# A nanobody against a Parabacteroides distasonis glycosyl hydrolase family 28-related protein

The starting design was a 112-residue nanobody that sat against a partly helical patch of its target, a glycosyl hydrolase family 28-related protein from Parabacteroides distasonis. All structures and outcomes described here were predicted by computation, and none was measured experimentally.

Target sequence: MKMIDVSKVRVFRGSLFVLLMLFMRIGWASNDDSTYNIVDFGAKGDGITDNTQFINRTIEACSLRGGGTVIIPEGTFLTGSILLKSKVNLFLESNAVVKGINNLEKYRSISDLNQDEAYYKVKPRNWNKALLLGDQVEGVSITGEGVIDGAHIQDKKGEEGMRGPHILSFVEIERD

Starting nanobody: EVQLVESGGGLVQAGGSLRLSCVASGITISDRIMAWYRQPPGNERDWVATIIDGGTYYADSVKGRFTVSRDNAKNTLYLQMNSLEPEDTATYYCWDAPTKIWGQGTLVTVSS

The predicted pose of the binder on its target:
């Protein structure tokens, strides 16, 4: 697996446009029958509720059942770091907005999540905080017609980008 | 035809308990994502609890007081509601996520 499919999803970071062109085809039709709507796990698309736990619980539930599609429905879903899992397609419906929280403390890095020293014998440390995290995942896609709107964090001089989290941070899986 | 039929609602005093039932037909409830929602009078429908294979999830307002469970042999979803408060007054609905079917609802009234 070499790429994440981000077809038709528009990604914004701060005041800058960042278009991530990643693709991987979802080829398991049986997993398309397994859909997990984040609202059924407590998410609220009101632009105010912190949905981090609800989105991540939905992705975990999907992954533990062998993969499938996590639905982000219409609405604005404020969130911190989303932990992508293998065989999970994150599908943003029309008028769905995944909006990064404007507080860097709501974000994690891959190295925040991995405390096992054996991991770092074969992988570099990665302290980049990001909205979307993928740690040795495969079969992941982000699809649909919704929007991913990253955090808009300004420093004391009103500058963005270098102060905010990354949109996406990945550690690739090693072959054999 | 898929049907979900809720029962067990009624009038109860604050601090009391009720167990709601949702009998399913036309589907087998095992391994499915199913949920309870409630609609307080004059308000929008709110999420209460979800059950999946291997886990249960609860709204903060009911966590520790409500328990969702299912009996696969009876094809029935349950909501055990303890320590009921007047703000728990609502029509409670069973939801089957795969088919997107609602039950008819059962009214719970909690008096102070």
């Amino acid at each position: 697996m070499k790429m994440i499919d981000v077809s038709k999803v528009r990604v914004f970071r701060g005041s800058l446009f960042v278009l991530l062109m990643l693709f991987m085809r979802i080829g398991w039709a049986s997993n398309d029958d397994s859909t997990y709507n984040i609202v059924d796990f407590g998410a609220k698309g009101d632009g105010i509720t912190d949905n981090t736990q609800f989105i991540n619980r939905t992705i975990e539930a999907c992954s533990l059942r062998g993969g499938g599609t996590v639905i982000i429905p219409e609405g604005t879903f404020l969130t911190g770091s989303i932990l992508l899992k293998s065989k999970v397609n994150l599908f943003l419906e029309s008028n769905a907005v995944v909006k990064g929280i404007n507080n860097l403390e709501k974000y994690r890095s891959i190295s925040d999540l991995n405390q096992d020293e054996a991991y770092y014998k074969v992988k570099p440390r990665n302290w980049n905080k990001a909205l979307l995290l993928g740690d040795q995942v495969e079969g992941v896609s982000i699809t649909g017609e919704g929007v991913i709107d990253g955090a808009h964090i300004q420093d004391k001089k009103g500058e963005e980008g270098m102060r905010g989290p990354h949109i996406l941070s990945f550690v690739e899986i090693e072959r054999d | 035809e898929v049907q979900l039929v809720e029962s067990g609602g009624g009038l109860v005093q604050a601090g009391g308990s009720l167990r709601l039932s949702c009998v399913a037909s036309g589907i087998t409830i095992s391994d499915r994502i199913m949920a309870w929602y409630r609609q307080p009078p004059g308000n929008e429908r709110d999420w209460v609890a979800t059950i999946i294979d291997g886990g249960t999830y609860y709204a903060d307002s009911v966590k520790g007081r409500f328990t969702v469970s299912r009996d696969n042999a009876k094809n029935t979803l349950y909501l055990q509601m303890n320590s009921l408060e007047p703000e728990d007054t609502a029509t409670y609905y069973c939801w089957d996520a795969p088919t997107k079917i609602w039950g008819q609802g059962t009214l719970v009234t909690v008096s102070s």

Numbering runs sequentially along each chain rather than following an antibody scheme. The nanobody's framework residue Tyr37 and CDR3 residue Trp95 hydrogen-bonded to target Asp40, while framework Trp47 and CDR2 Thr50 bonded to that aspartate's backbone. Trp47 also lay against target Asp40, Phe41 and Gly42, and Thr50 against Phe41.

In CDR1, Ile33 rested on target Tyr36 and Phe41, and the backbone of Asp31 bonded to target Arg65. In CDR2, Ile52 met target Ala61, and Tyr57 covered target Phe41 and Arg57. Framework Lys63 sat near the like charge of that same Arg57.

## Round 1: Ile52His

For the Ile52His variant, the predicted strength of binding fell sharply. Ile52 had offered a nonpolar surface to the methyl group of Ala61, on a target helix, whereas the histidine variant could not be placed reliably. A flat, polar ring was probably a poor substitute for branched hydrocarbon here. The starting sequence remained the working design, the best so far.

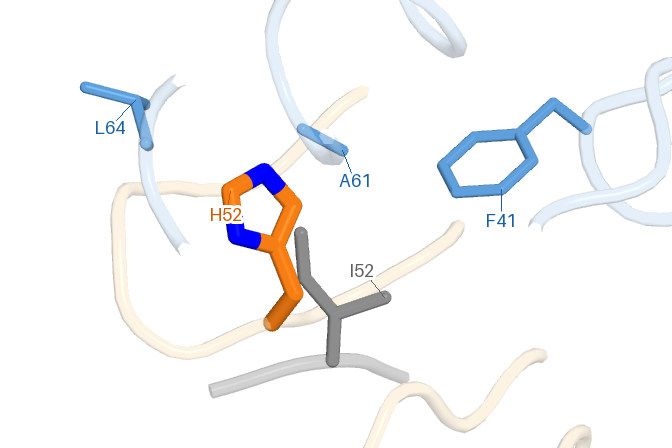
Ile52His beside target Phe41, Ala61 and Leu64, with the old side chain gray, the new one orange and target residues blue. These views use one predicted model apiece and draw its polar contacts as dashes; the text follows the consensus of the predictions, so the two can differ.

## Round 2: Asp31Asn and Ile33Lys

With Asp31Asn and Ile33Lys in place, the binder was predicted to do far worse than the working design. No dependable pose remained to compare with Asp31's backbone bond to target Arg65 or Ile33's contact with target Tyr36 and Phe41. Putting a charged lysine against those aromatic rings seemed the harsher replacement, but the effects could not be separated. Both were dropped.

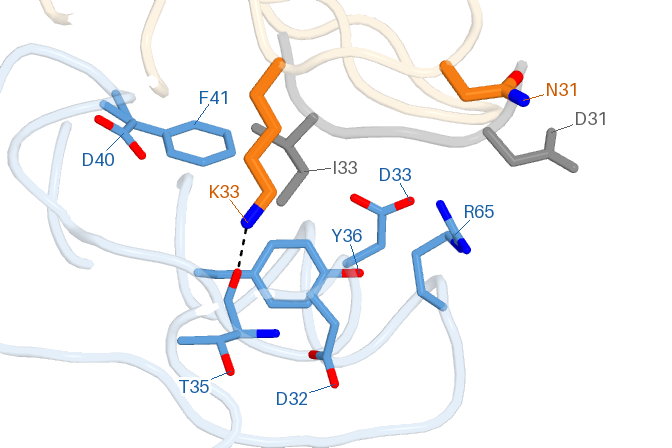
Asp31Asn and Ile33Lys with target Asp32, Asp33, Thr35, Tyr36, Asp40, Phe41 and Arg65.

## Round 3: Arg32Lys and Gly55Leu

Arg32Lys and Gly55Leu together were predicted to enhance affinity for the target. Position 32 in CDR1 had no persistent contact before or after, while Leu55 in CDR2 grazed target Leu64, which the glycine had not reached. Elsewhere, binder Ile52 gained contact with target Tyr36, and binder Lys63 no longer sat close to target Arg57.

Extra nonpolar contact and less charge repulsion could both have helped, though neither replacement could be credited alone. The pair entered the working design.

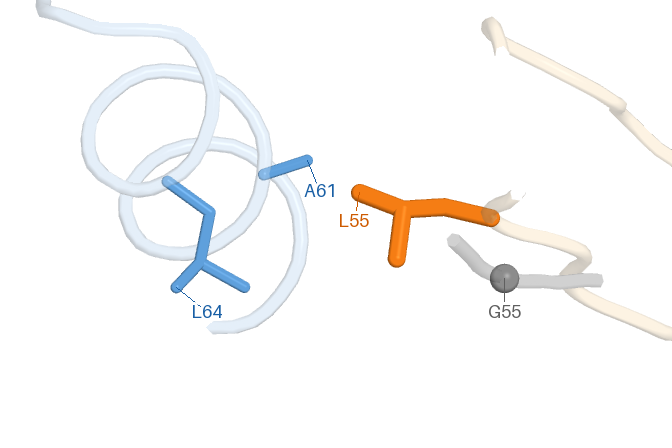
Gly55Leu with target Ala61 and Leu64.

## Round 4: Asp31Gly

After Asp31Gly, the complex was expected to form about as readily as before. The backbone hydrogen bond from this CDR1 position to target Arg65 gave way to a glancing contact. Apparently neither that bond nor the acidic side chain was essential. The working design kept Asp31.

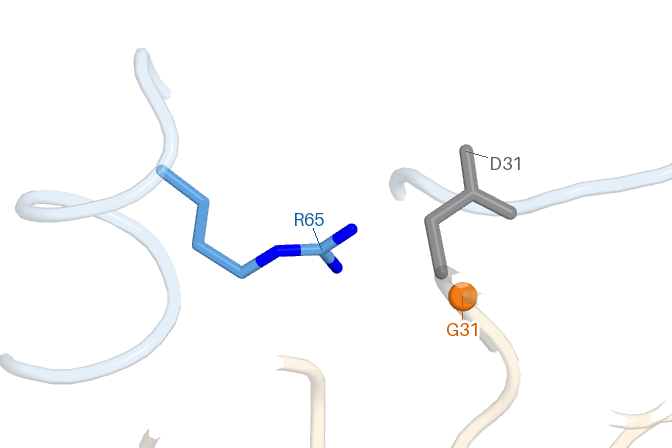
Asp31Gly with target Arg65.

## Round 5: Thr99Arg

For the Thr99Arg variant, the computed strength of binding grew. Neither threonine nor arginine at this CDR3 position made lasting contact with the target, so the contacts did not explain the gain. An effect on loop shape or a longer-range attraction to the target's aspartates was conceivable. Arg99 was carried forward.

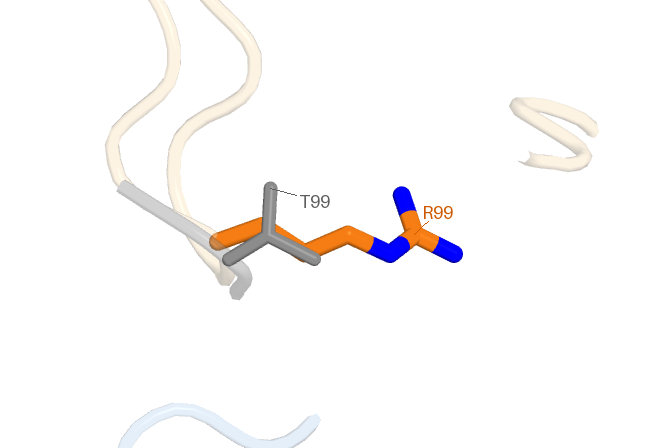
Thr99Arg, with no target residue close enough to be drawn.

## Round 6: Thr50Asn

With Thr50Asn in place, the modelled binder fell far short of the working design. Thr50 had hydrogen-bonded to the backbone of target Asp40, and the variant had no convincing pose. Asparagine can also donate a hydrogen bond, but its amide reaches farther than threonine's hydroxyl, which suggested that exact geometry mattered. Thr50 stayed.

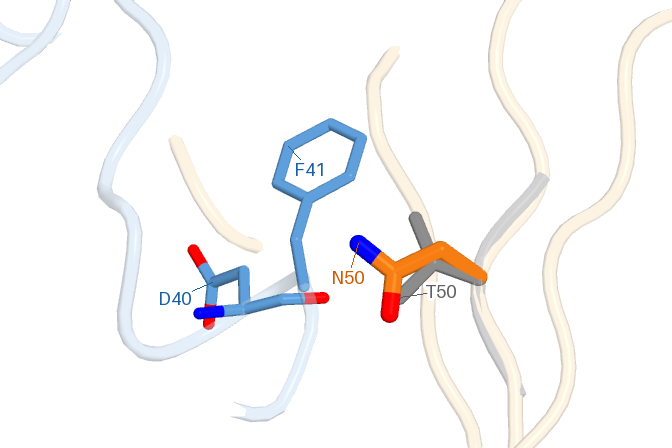
Thr50Asn, laid onto the earlier design's pose, with target Asp40 and Phe41.

## Round 7: Thr50Lys

Thr50Lys was predicted to reduce affinity greatly. Again the arrangement on the target became uncertain. A lysine near target Asp40 might look attractive, but the threonine had bonded to its backbone rather than its carboxylate. Both replacements tried here were longer than threonine, so the site probably needed a compact donor. The working design was unchanged.

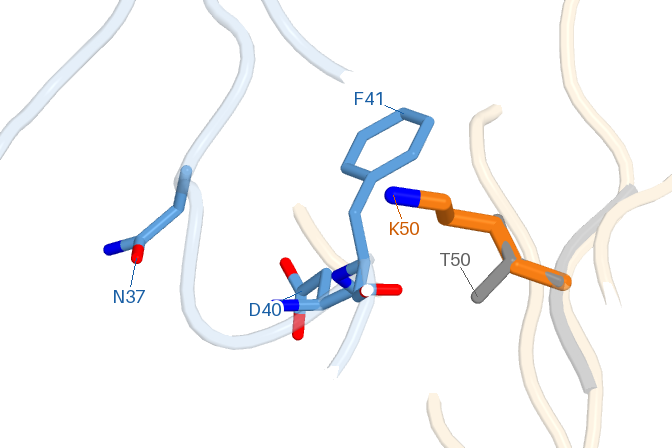
Thr50Lys, laid onto the earlier design's pose, with target Asn37, Asp40 and Phe41.

## Round 8: Lys32Arg and Lys100Pro

With Lys32Arg and Lys100Pro, the complex was expected to form much less readily. Lys32 had made no stable contact, and Lys100 in CDR3 had only brushed target Asn31; the variant lacked a trustworthy pose. Arg32 had been compatible with the starting pose, so suspicion fell on the proline, which removes a charge and constrains the backbone. That remained an inference, and neither replacement was kept.

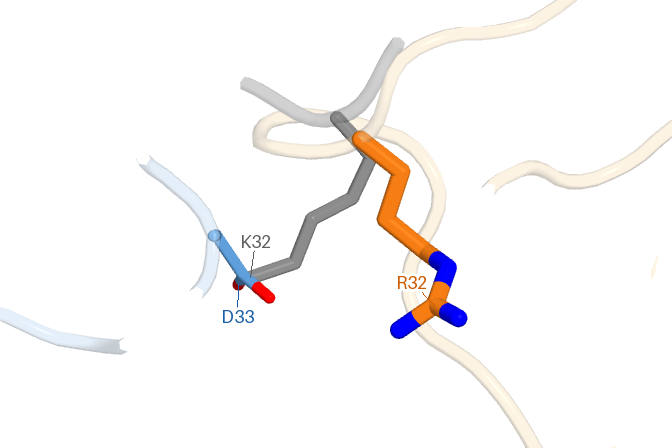
Lys32Arg with target Asp33.

## Round 9: Ile52Tyr

For the Ile52Tyr variant, predicted binding weakened greatly. Ile52 by then lay against target Tyr36 and Arg65. Tyrosine retained those contacts, hydrogen-bonded to both residues and also reached target Ala61, but binder Tyr37 lost a hydrogen bond to the backbone of target Val39. The bulky ring may have made its local contacts at the expense of the fit elsewhere. Ile52 was retained.

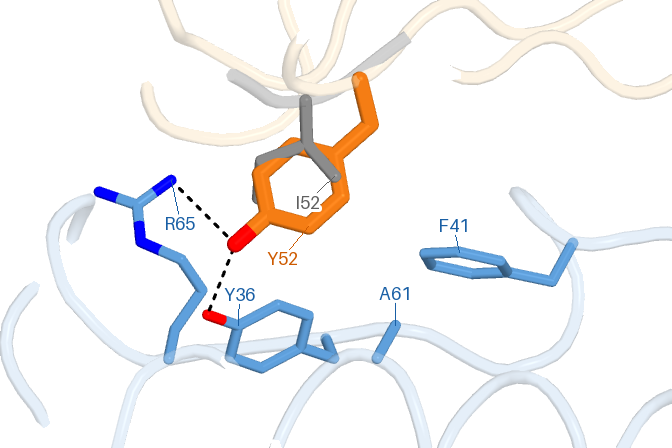
Ile52Tyr with target Tyr36, Phe41, Ala61 and Arg65.

## Round 10: Ile52Leu

With Ile52Leu in place, the binder roughly matched the working design in the predictions. Leucine sat against target Tyr36 and Arg65 just as isoleucine had. The site seemed to tolerate different branching as long as size and nonpolar character were preserved. With no clear gain, isoleucine stayed.

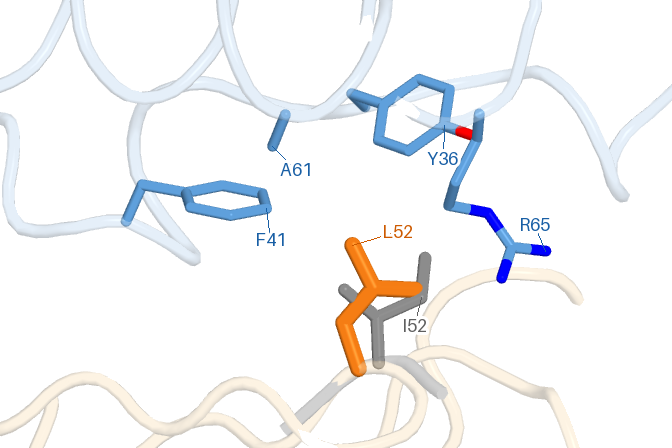
Ile52Leu with target Tyr36, Phe41, Ala61 and Arg65.

## Round 11: Ile52Thr and Tyr57Met

Ile52Thr and Tyr57Met together were predicted to cut affinity sharply. Ile52 had contacted target Tyr36 and Arg65, and Tyr57 had spread across target Phe41, Arg57 and Ala61; the variant found no well-defined position. Threonine is smaller and more polar than isoleucine, and methionine lacks tyrosine's broad, rigid face. Either could have been responsible, and both were discarded.

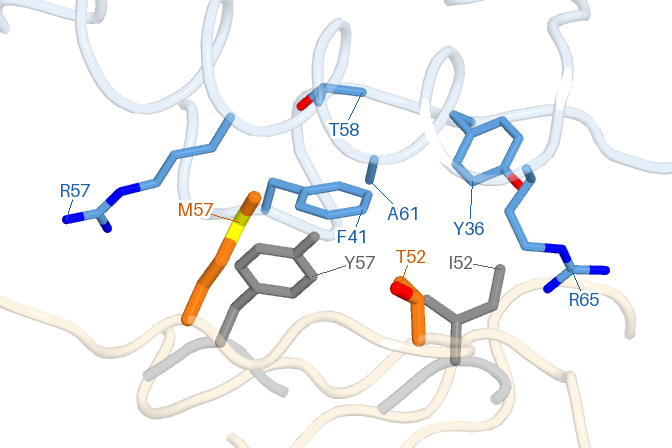
Ile52Thr and Tyr57Met with target Tyr36, Phe41, Arg57, Thr58, Ala61 and Arg65.

## Round 12: Ile33Leu

After Ile33Leu, the complex was expected to form more readily. In the working design, Ile33 had rested on target Tyr36, whereas leucine lay against target Asp40 and Phe41. Moving the branch point one carbon outward probably let this CDR1 side chain fit better against the patch already held by binder Trp47. Leu33 joined the working design.

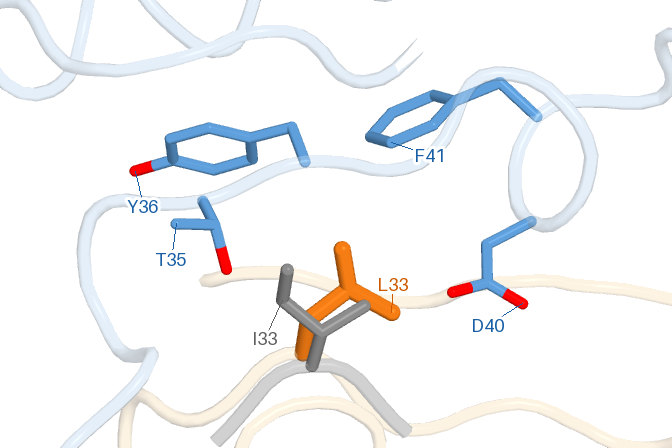
Ile33Leu with target Thr35, Tyr36, Asp40 and Phe41.

## Round 13: Ile52Glu

For the Ile52Glu variant, the modelled strength of binding dropped steeply. Glutamate kept isoleucine's contacts with target Tyr36 and Arg65, adding a hydrogen bond to the former and a salt bridge to the latter. These may not have repaid the cost of stripping water from a carboxylate. As with tyrosine, new polar bonds did not make up for losing an aliphatic side chain, and Ile52 stayed.

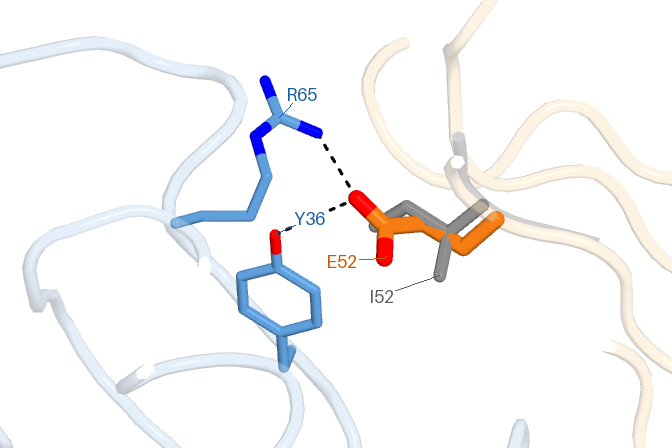
Ile52Glu with target Tyr36 and Arg65.

## Round 14: Lys32Arg

With Lys32Arg alone, the binder was predicted to perform about as well as the working design. Lys32 now lay against target Asp33 and formed a salt bridge with it, while arginine only skimmed that residue. The bridge therefore seemed to contribute little. Although the background differed, this result also pointed toward Leu55 in round 3 and Pro100 in round 8 as the influential replacements. Lys32 was kept.

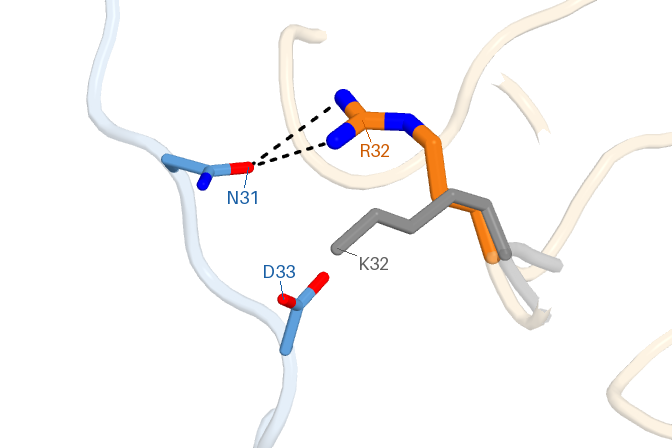
Lys32Arg with target Asn31 and Asp33.

## Round 15: Ile52Gly and Leu55Ser

Ile52Gly and Leu55Ser together were predicted to lower affinity greatly. Ile52 had met target Tyr36 and Arg65, and Leu55 had lightly touched target Leu64; without them, no reliable pose emerged. Removing so much nonpolar surface from CDR2 plausibly left it poorly anchored, though the blame could not be divided. Neither replacement was adopted.

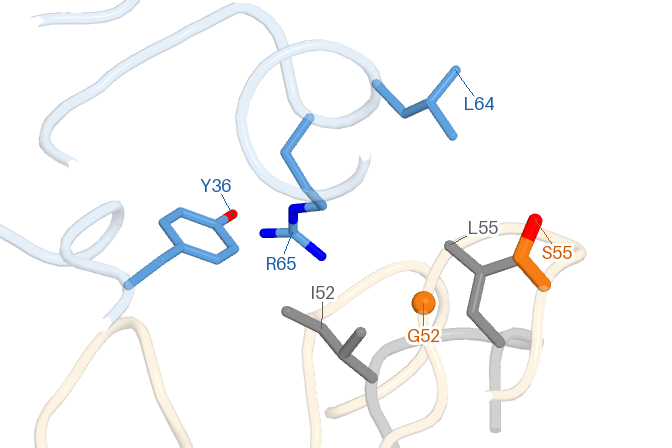
Ile52Gly and Leu55Ser with target Tyr36, Leu64 and Arg65.

## The final design

The best design overall emerged in round 12 and carried Arg32Lys, Ile33Leu, Gly55Leu and Thr99Arg. It was predicted to bind far better than the starting nanobody, with a confidently modelled interface.

Final nanobody: EVQLVESGGGLVQAGGSLRLSCVASGITISDKLMAWYRQPPGNERDWVATIIDGLTYYADSVKGRFTVSRDNAKNTLYLQMNSLEPEDTATYYCWDAPRKIWGQGTLVTVSS

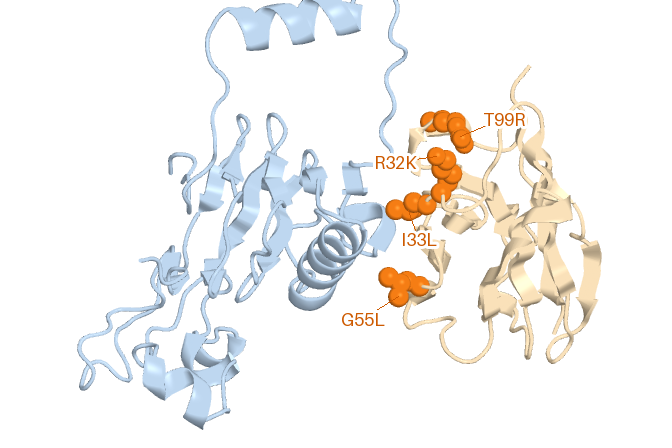
The whole final complex, with the target pale blue, the binder pale orange and side chains that differ from the start as orange spheres.

## What this target wants from a binder

The predictions favored a close fit around target Asp40 and Phe41. Binder Tyr37, Trp47 and Trp95 supplied aromatic hydrogen-bond donors to Asp40, and Tyr57 covered target Phe41 and Arg57, although none was varied alone. Position 50 favored the compact hydroxyl of threonine, and position 33 favored leucine over isoleucine.

Against target Tyr36 and Arg65, binder position 52 favored a medium-sized aliphatic residue, either isoleucine or leucine. Leu55 near target Leu64 probably helped, and Arg99 was favored without an evident contact. Around the edge, binder Lys32, Asp53 and Lys100 formed salt bridges with target Asp33, Arg65 and Asp32, respectively, and binder Pro98 rested on target Asp32. Position 32 also accepted arginine, and position 31 tolerated glycine.

The predictions argued against longer side chains at position 50 and against aromatic or charged ones at position 52, even when they added hydrogen bonds or a salt bridge. Lys33, Met57, Pro100 and small residues at positions 52 and 55 also warranted caution, though each was tried only alongside another replacement.